The target was a DUF3887 domain-containing protein from Planktosalinus, or possibly one domain of it.

Target sequence: MKQVSPFLMLLFLVTSFTYSQTFKIDSANFDELIAQVYGERAQDLIYKDSKVLETYKSILNRLEIIKSSEEVKGDYQFLSTVPSYKPLNQVFSPKNFNPYNYKMDFFRKDETVYYVVDNTEYVILIKPLK

Starting binder, a 68-residue minibinder: MSKEEKKLLSELVSEALKSAKNEDSRKKLEKIAKELKAMASDGEDFDDDDFQALIHKLTQLIIEADNQ

Backbone model:
């Protein structure tokens, strides 16, 4: 039996090479993100009860933004089709994205939810609770 | 569902109903209240993701009403 040439193996590595970069929303930004959506209601709606606060922090813990050359495998929704609370005044970037501003499916069971950011390589994913 | 969890959800439903300004919002809230009552009657606990999903949904409906 002939083994695969080292040159052919290198060609497969080069032609199969994809890039991805993962962004997590910094938990230090939580208060600002909440304030942008809830304003003066933040204290009595979000911070007063620890179960509510835990719920909202869970969203950030399970959310990732990926910039990738690969297409999403399986079902996804375009971000532009997701209703938002406040007008979008900026071009999307991981630094300016506020998930609380969108009516996303943050609590789907047993599978990750994908949102493709239109006309970009960014994908927002939300992992299920464990 | 624990007594504390029932109390929280009941308070959120009450606040959301108080804030509701249209029939569509009221119908959504009535559906949620009916589902909560059914789950409480069955004696089954929420898993954590069902409970958190409901907290988020009710909180969202309250802020939507405030913005109208």
């Amino acid at each position: 039996m002939k083994q695969v040439s080292p040159f052919l193996m290198l060609l497969f590595l080069v032609t199969s090479f994809t890039y991805s970069q993962t962004f997590k929303i910094d938990s230090a930004n939580f208060d600002e993100l909440i304030a942008q959506v809830y304003g003066e209601r933040a204290q009595d709606l979000i911070y007063k009860d620890s179960k509510v606060l835990e719920t909202y922090k869970s969203i950030l813990n399970r959310l990732e933004i990926i910039k990738s050359s690969e297409e999403v495998k399986g079902d996804y929704q375009f971000l532009s089709t997701v209703p938002s609370y406040k007008p979008l005044n900026q071009v999307f970037s991981p630094k300016n994205f506020n998930p609380y501003n969108y009516k996303m499916d943050f609590f789907r069971k047993d599978e990750t939810v994908y949102y493709v950011v239109d006309n970009t390589e960014y994908v927002i994913l939300i992992k299920p609770l464990k | 569902m624990s007594k504390e969890e029932k109390k929280l959800l009941s308070e959120l439903v009450s606040e959301a109903l108080k804030s509701a300004k249209n029939e569509d919002s009221r119908k959504k809230l009535e559906k949620i209240a009916k589902e909560l009552k059914a789950m409480a009657s069955d004696g089954e606990d929420f898993d954590d993701d069902d409970f958190q999903a409901l907290i988020h949904k009710l909180t969202q409906l309250i802020i939507e009403a405030d913005n109208q």

The site combined target helices bearing Leu45, Val52, Thr55 and Tyr56 with loops bearing Tyr85 and Phe107. The binder lay against it mainly through its third helix, and its acidic side chains paired with target Arg41, Lys103 and Lys109. All structures and binding outcomes here were computed, and none was measured.

## Trial 1: positions 52 and 63

The binder was altered by glutamine 52 to tyrosine and isoleucine 63 to leucine. Gln52 had hydrogen-bonded to target Ser58 and touched Thr55, Phe107 and Leu129; Ile63 had touched target Tyr38, Arg41 and Leu45. The predicted grip stayed about the same, and neither was kept. Tyr52 shifted toward target Lys51 and Val52, and Leu63 toward Val37 and Tyr85, perhaps offsetting lost contacts.

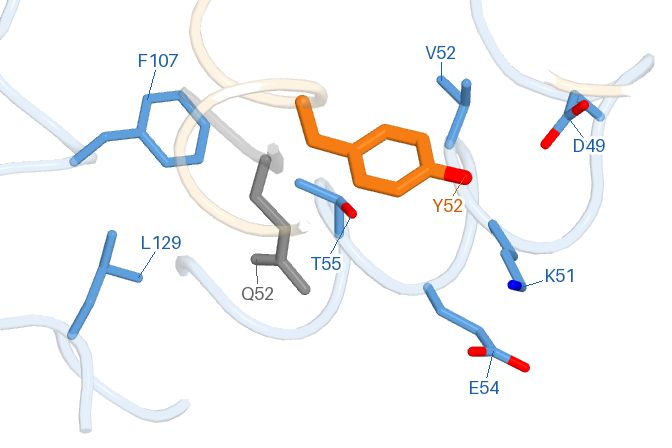
Glutamine 52 to tyrosine, with the old side chain gray, the new one orange, and target residues including Lys51 and Thr55 blue. Throughout, dashed lines are the polar contacts of just the one model drawn; only those that persist from model to model count as bonds in the text.

## Trial 2: position 64

Glutamate 64 to threonine replaced a residue that lay against target Tyr85 and paired with Lys103. Predicted binding worsened, and the mutation was dropped. Thr64 hardly reached either partner, suggesting that an acidic group mattered here.

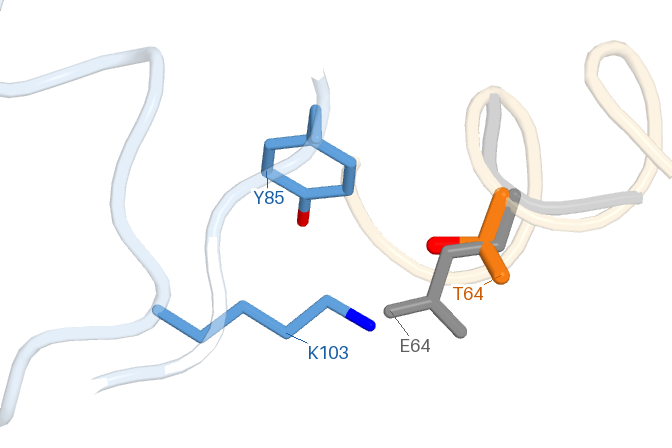
Glutamate 64 to threonine, beside target Tyr85 and Lys103.

## Trial 3: positions 55 and 60

Isoleucine 55 to methionine came with glutamine 60 to asparagine. Ile55 had touched target Lys51, Val52 and Thr55; Gln60 had hydrogen-bonded to target Tyr38 and Tyr85. Incorporating both reduced predicted affinity, so neither stayed. Asn60 retained those bonds, but Met55 lost Lys51 and binder Gln52 lost its bond to target Ser58. Disturbed packing was plausible, though neither mutation was isolated.

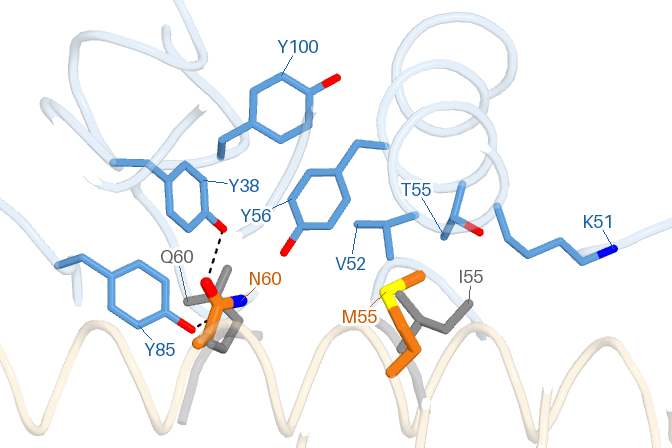
Isoleucine 55 to methionine and glutamine 60 to asparagine, near target Tyr38, Val52 and Tyr85.

## Trial 4: position 49

Aspartate 49 to asparagine altered a residue resting on target Lys109 and Leu129. The computed change in binding was an increase, and this became the best design so far. Asn49 touched target Phe107 and Lys109 and hydrogen-bonded to the Phe107 backbone. Unlike a carboxylate, an amide can donate a hydrogen bond, which probably suited this loop.

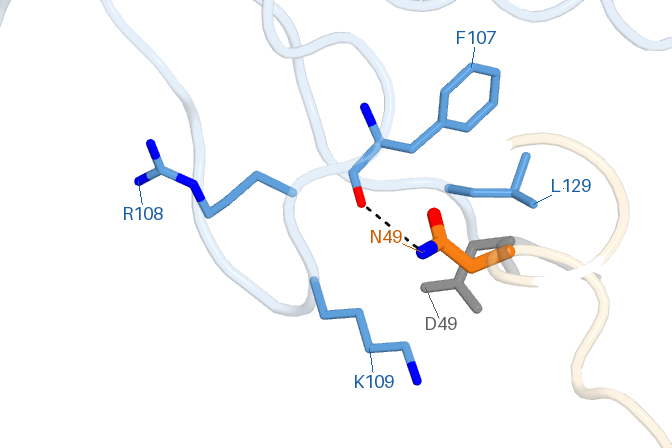
Aspartate 49 to asparagine, beside target Phe107 and Lys109.

## Trial 5: position 67

The binder was altered by asparagine 67 to lysine, where it had no stable target contact. Its modelled grip was essentially unchanged, so Asn67 stayed. Lys67 hydrogen-bonded to the backbone of target Val37 and touched Tyr85, but these contacts near the binder's end apparently added little.

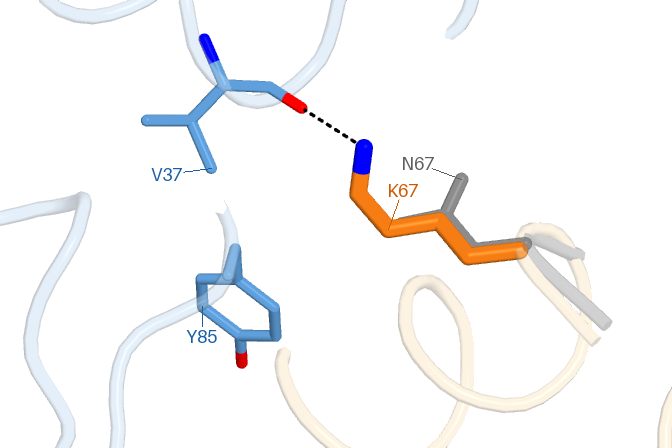
Asparagine 67 to lysine, with target Val37 and Tyr85.

## Trial 6: position 51

Phenylalanine 51 to leucine replaced a ring lying against target Lys51. Predicted binding held, and the mutation was not adopted. Leu51 met the same lysine, suggesting that this contact did not require an aromatic ring.

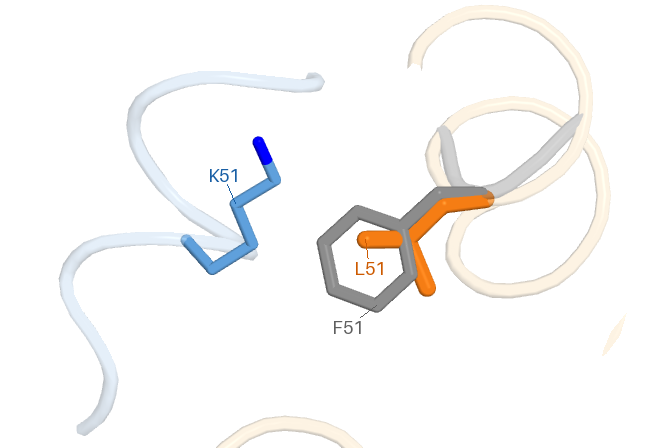
Phenylalanine 51 to leucine, beside target Lys51.

## Trial 7: positions 2 and 52

Serine 2 to threonine, off the interface, accompanied glutamine 52 to methionine, which replaced the partner of target Ser58. Incorporating them lowered expected affinity, and both were dropped. Thr2 made no stable contact. Met52 moved toward target Lys51 and Val52, while binder Asn49 lost its bond to target Phe107, possibly loosening the hold on that loop.

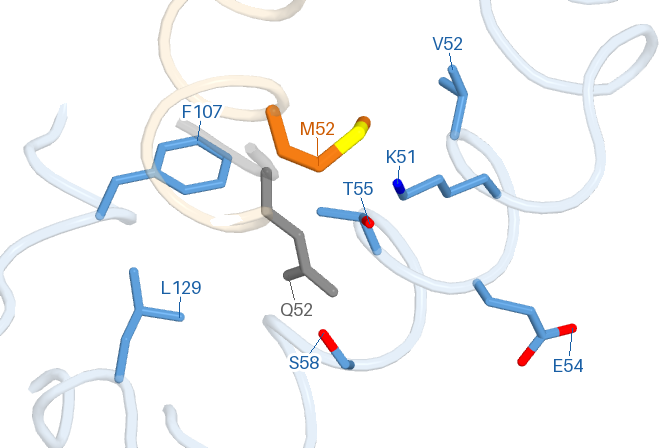
Glutamine 52 to methionine, near target Val52, Ser58 and Phe107.

## Trial 8: position 15

Glutamate 15 to asparagine changed a first-helix residue that paired with target Arg41 but sat near the like-charged Asp44. The computed result was a decrease in binding, so Glu15 stayed. Asn15 scarcely reached the target; losing the salt bridge probably outweighed any relief from repulsion.

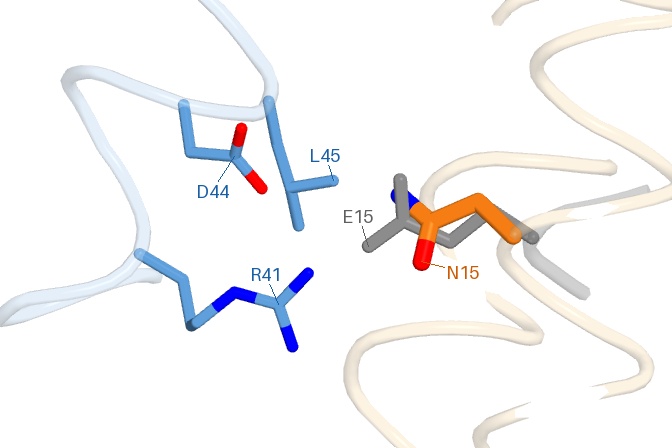
Glutamate 15 to asparagine, with target Arg41, Asp44 and Leu45.

## Trial 9: position 49

Asparagine 49 to leucine replaced the amide bonded to the backbone of target Phe107. The predicted grip loosened greatly, and Asn49 stayed. Leu49 touched target Phe107, Lys109 and Leu129, but its side chain could not hydrogen-bond. Nonpolar packing seemed a poor substitute beside this polar backbone.

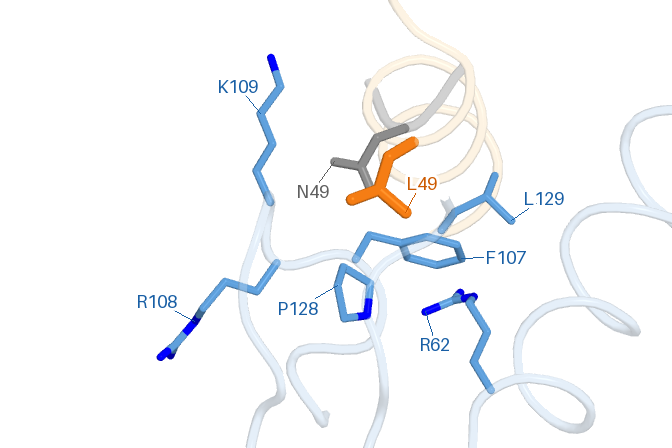
Asparagine 49 to leucine, near target Phe107, Lys109 and Leu129.

## Trial 10: position 52

Glutamine 52 to asparagine shortened the side chain reaching target Thr55, Ser58, Phe107 and Leu129. Modelled binding worsened sharply, and the mutation was dropped. Asn52 bonded to Thr55 instead of Ser58, binder Asn49 lost its backbone bond, and binder Ile55 lost packing. The shorter reach probably unsettled these neighbours.

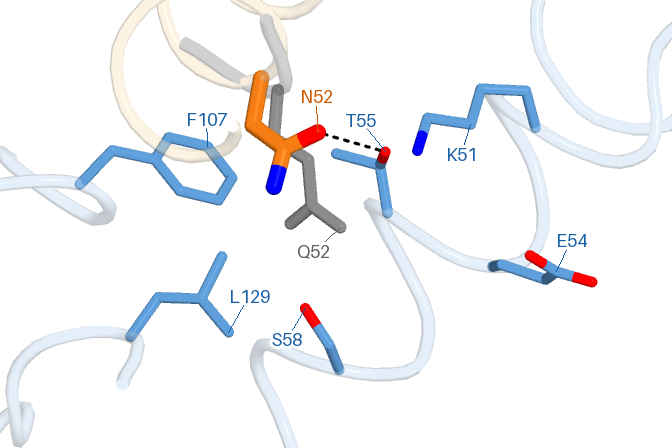
Glutamine 52 to asparagine, beside target Thr55, Ser58 and Phe107.

## Trial 11: positions 51 and 60

Phenylalanine 51 to tryptophan came with glutamine 60 to glutamate. Phe51 had touched target Lys51, and Gln60 had bonded to target Tyr38 and Tyr85. Incorporating both reduced predicted affinity, and neither was kept. Trp51 only grazed Lys51, and Glu60 bonded to Tyr85 but not Tyr38. Either loss could have contributed.

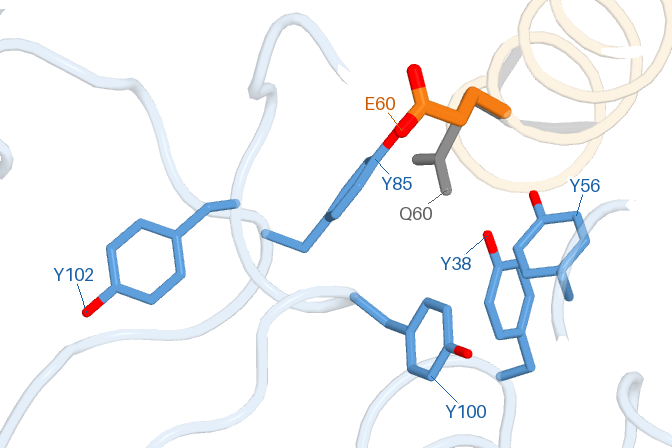
Glutamine 60 to glutamate, near target Tyr38 and Tyr85.

## Trial 12: positions 35 and 66

Glutamate 35 to lysine, off the interface in the second helix, accompanied aspartate 66 to glutamate, at a salt bridge with target Arg41. The computed change in binding was an increase, making this the best design so far. Glu66 kept the bridge and also lay against Arg41, while Lys35 made no stable contact. The longer acid may have helped, but the mutations were not tried separately.

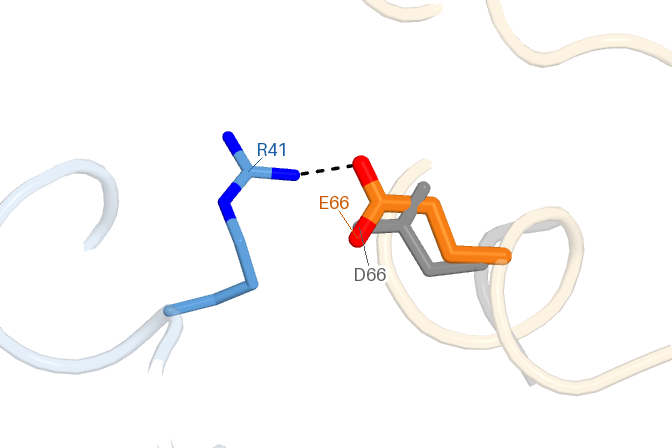
Aspartate 66 to glutamate, beside target Arg41.

## Trial 13: position 59

The binder was altered by threonine 59 to asparagine, where it touched and hydrogen-bonded to target Tyr56. Its predicted grip loosened, so Thr59 stayed. Asn59 kept that bond and added another to the backbone of target Leu45, but lost the packing against Tyr56. Threonine's compact, branched shape probably mattered more than extra bonding.

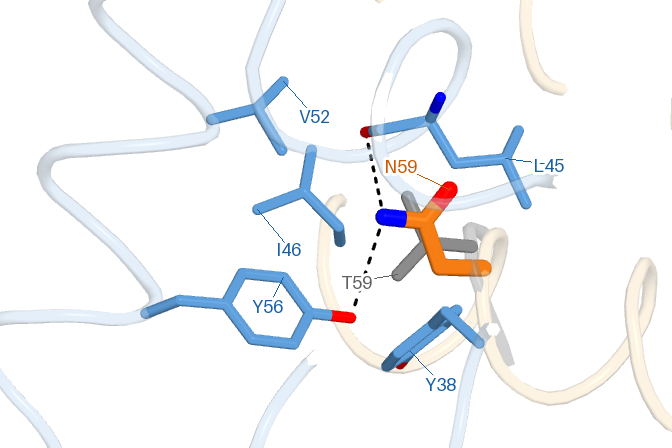
Threonine 59 to asparagine, with target Leu45 and Tyr56.

## Trial 14: positions 53 and 60

Alanine 53 to phenylalanine came with glutamine 60 to isoleucine. Ala53 had rested on target Phe107, while Gln60 by now only brushed target Tyr38, Tyr56 and Tyr100. Predicted binding worsened greatly, and both were dropped. The binder could not be placed reliably, so no contacts explained the result. Crowding against Phe107 was one possibility.

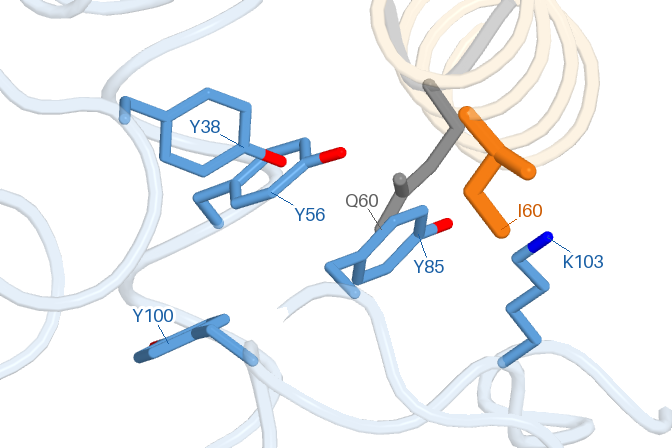
Glutamine 60 to isoleucine, near target Tyr38, Tyr56 and Tyr100.

## Trial 15: positions 59 and 64

Threonine 59 to asparagine, at target Tyr56, was combined with glutamate 64 to aspartate, at target Tyr85 and Lys103. Incorporating them reduced expected affinity, and neither stayed. Asn59 again traded packing for a bond to the target Leu45 backbone; Asp64 kept the salt bridge but left Tyr85. Given trial 13, Asn59 could have accounted for the decline.

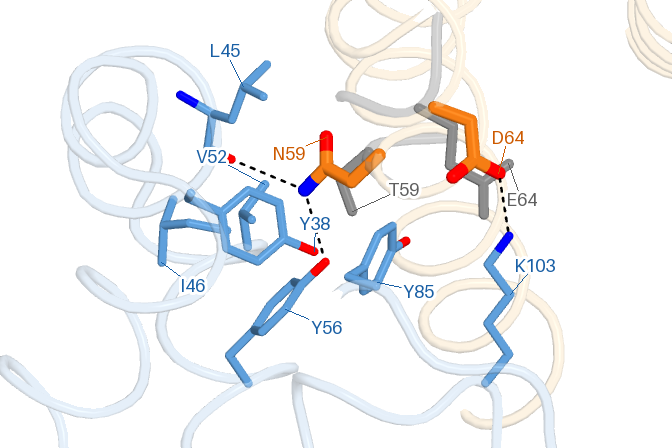
Threonine 59 to asparagine and glutamate 64 to aspartate, with target Tyr56, Tyr85 and Lys103.

## Trial 16: positions 51 and 55

Phenylalanine 51 to histidine and isoleucine 55 to valine changed residues that both leaned on target Lys51. The computed result was a large decrease in binding, and both were dropped. His51 made no stable contact, and Val55 retained only target Val52 and Thr55. Together they probably left too little nonpolar surface against the lysine's hydrocarbon stem.

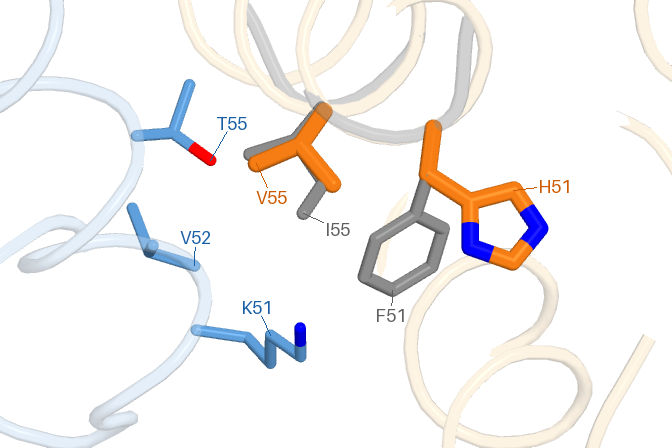
Phenylalanine 51 to histidine and isoleucine 55 to valine, near target Lys51, Val52 and Thr55.

## Trial 17: positions 22 and 64

The binder was altered by asparagine 22 to serine, in a loop off the interface, and glutamate 64 to aspartate, at target Tyr85 and Lys103. Its modelled grip stayed much the same, and neither was adopted. Ser22 made no stable contact. Asp64 kept both partners and hydrogen-bonded to Tyr85, suggesting that a shorter acid sufficed.

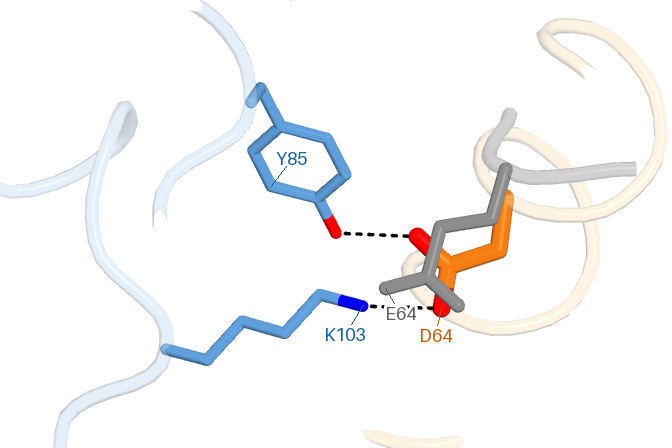
Glutamate 64 to aspartate, beside target Tyr85 and Lys103.

## Trial 18: positions 52 and 59

Glutamine 52 to methionine and threonine 59 to asparagine replaced the hydrogen-bond partners of target Ser58 and Tyr56, respectively. Predicted binding worsened sharply, and neither was kept. Met52 moved toward target Lys51 and Val52, Asn59 bonded to Tyr56 without packing, and binder Asn49 lost its backbone bond. The costs of these disturbances may have added up.

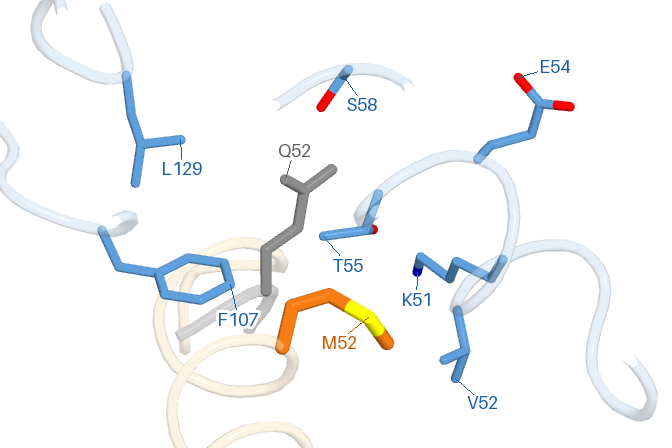
Glutamine 52 to methionine, with target Lys51, Val52 and Ser58.

## Trial 19: position 64

Glutamate 64 to aspartate was tried alone, at the contact with target Tyr85 and Lys103. Incorporating it left predicted affinity about the same, so Glu64 stayed. Asp64 preserved the packing and salt bridge and bonded to Tyr85. Set beside the threonine result, this suggested that charge mattered more than length.

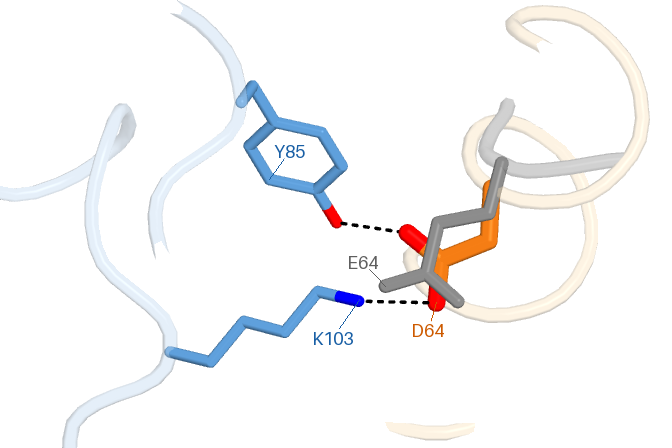
Glutamate 64 to aspartate, near target Tyr85 and Lys103.

## The final design and what the target favored

The best design overall came from trial 12 and carried aspartate 49 to asparagine, glutamate 35 to lysine and aspartate 66 to glutamate. It was predicted to bind far better than the start, with a confidently modelled interface.

Final sequence: MSKEEKKLLSELVSEALKSAKNEDSRKKLEKIAKKLKAMASDGEDFDDNDFQALIHKLTQLIIEAENQ

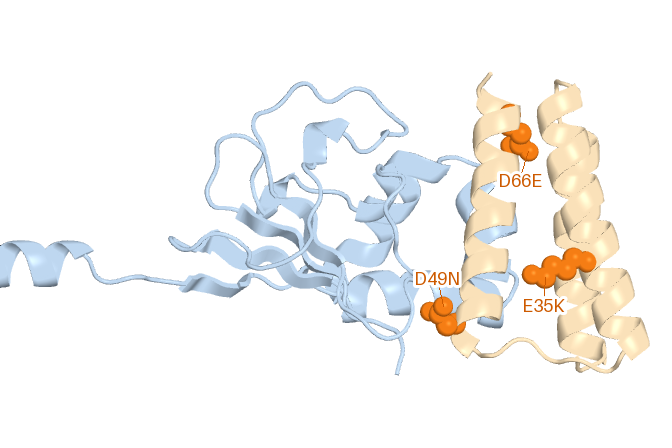
The final complex, with the target pale blue, the binder pale orange, and side chains that differ from the start as orange spheres.

The predictions favored an interface carried by the binder's third helix, with closely fitted polar residues: asparagine at 49 for the target Phe107 backbone, glutamine at 52 to reach target Ser58, and threonine at 59 against target Tyr56. They also favored nonpolar packing on target Lys51, from phenylalanine or leucine at 51 and isoleucine at 55. Acids at 15 and 66 suited target Arg41, and either acid at 64 suited target Lys103. Binder His56, among the target's aromatic rings, and Asp47 and Asp50, paired with target Lys109, were never varied.

The predictions disfavored leucine at 49, asparagine at 52 or 59, and loss of charge at 15 or 64. Methionine at 52, phenylalanine at 53 and smaller residues at 51 and 55 also fared poorly, though only in paired mutations. New contacts seldom raised predicted binding when they displaced existing ones.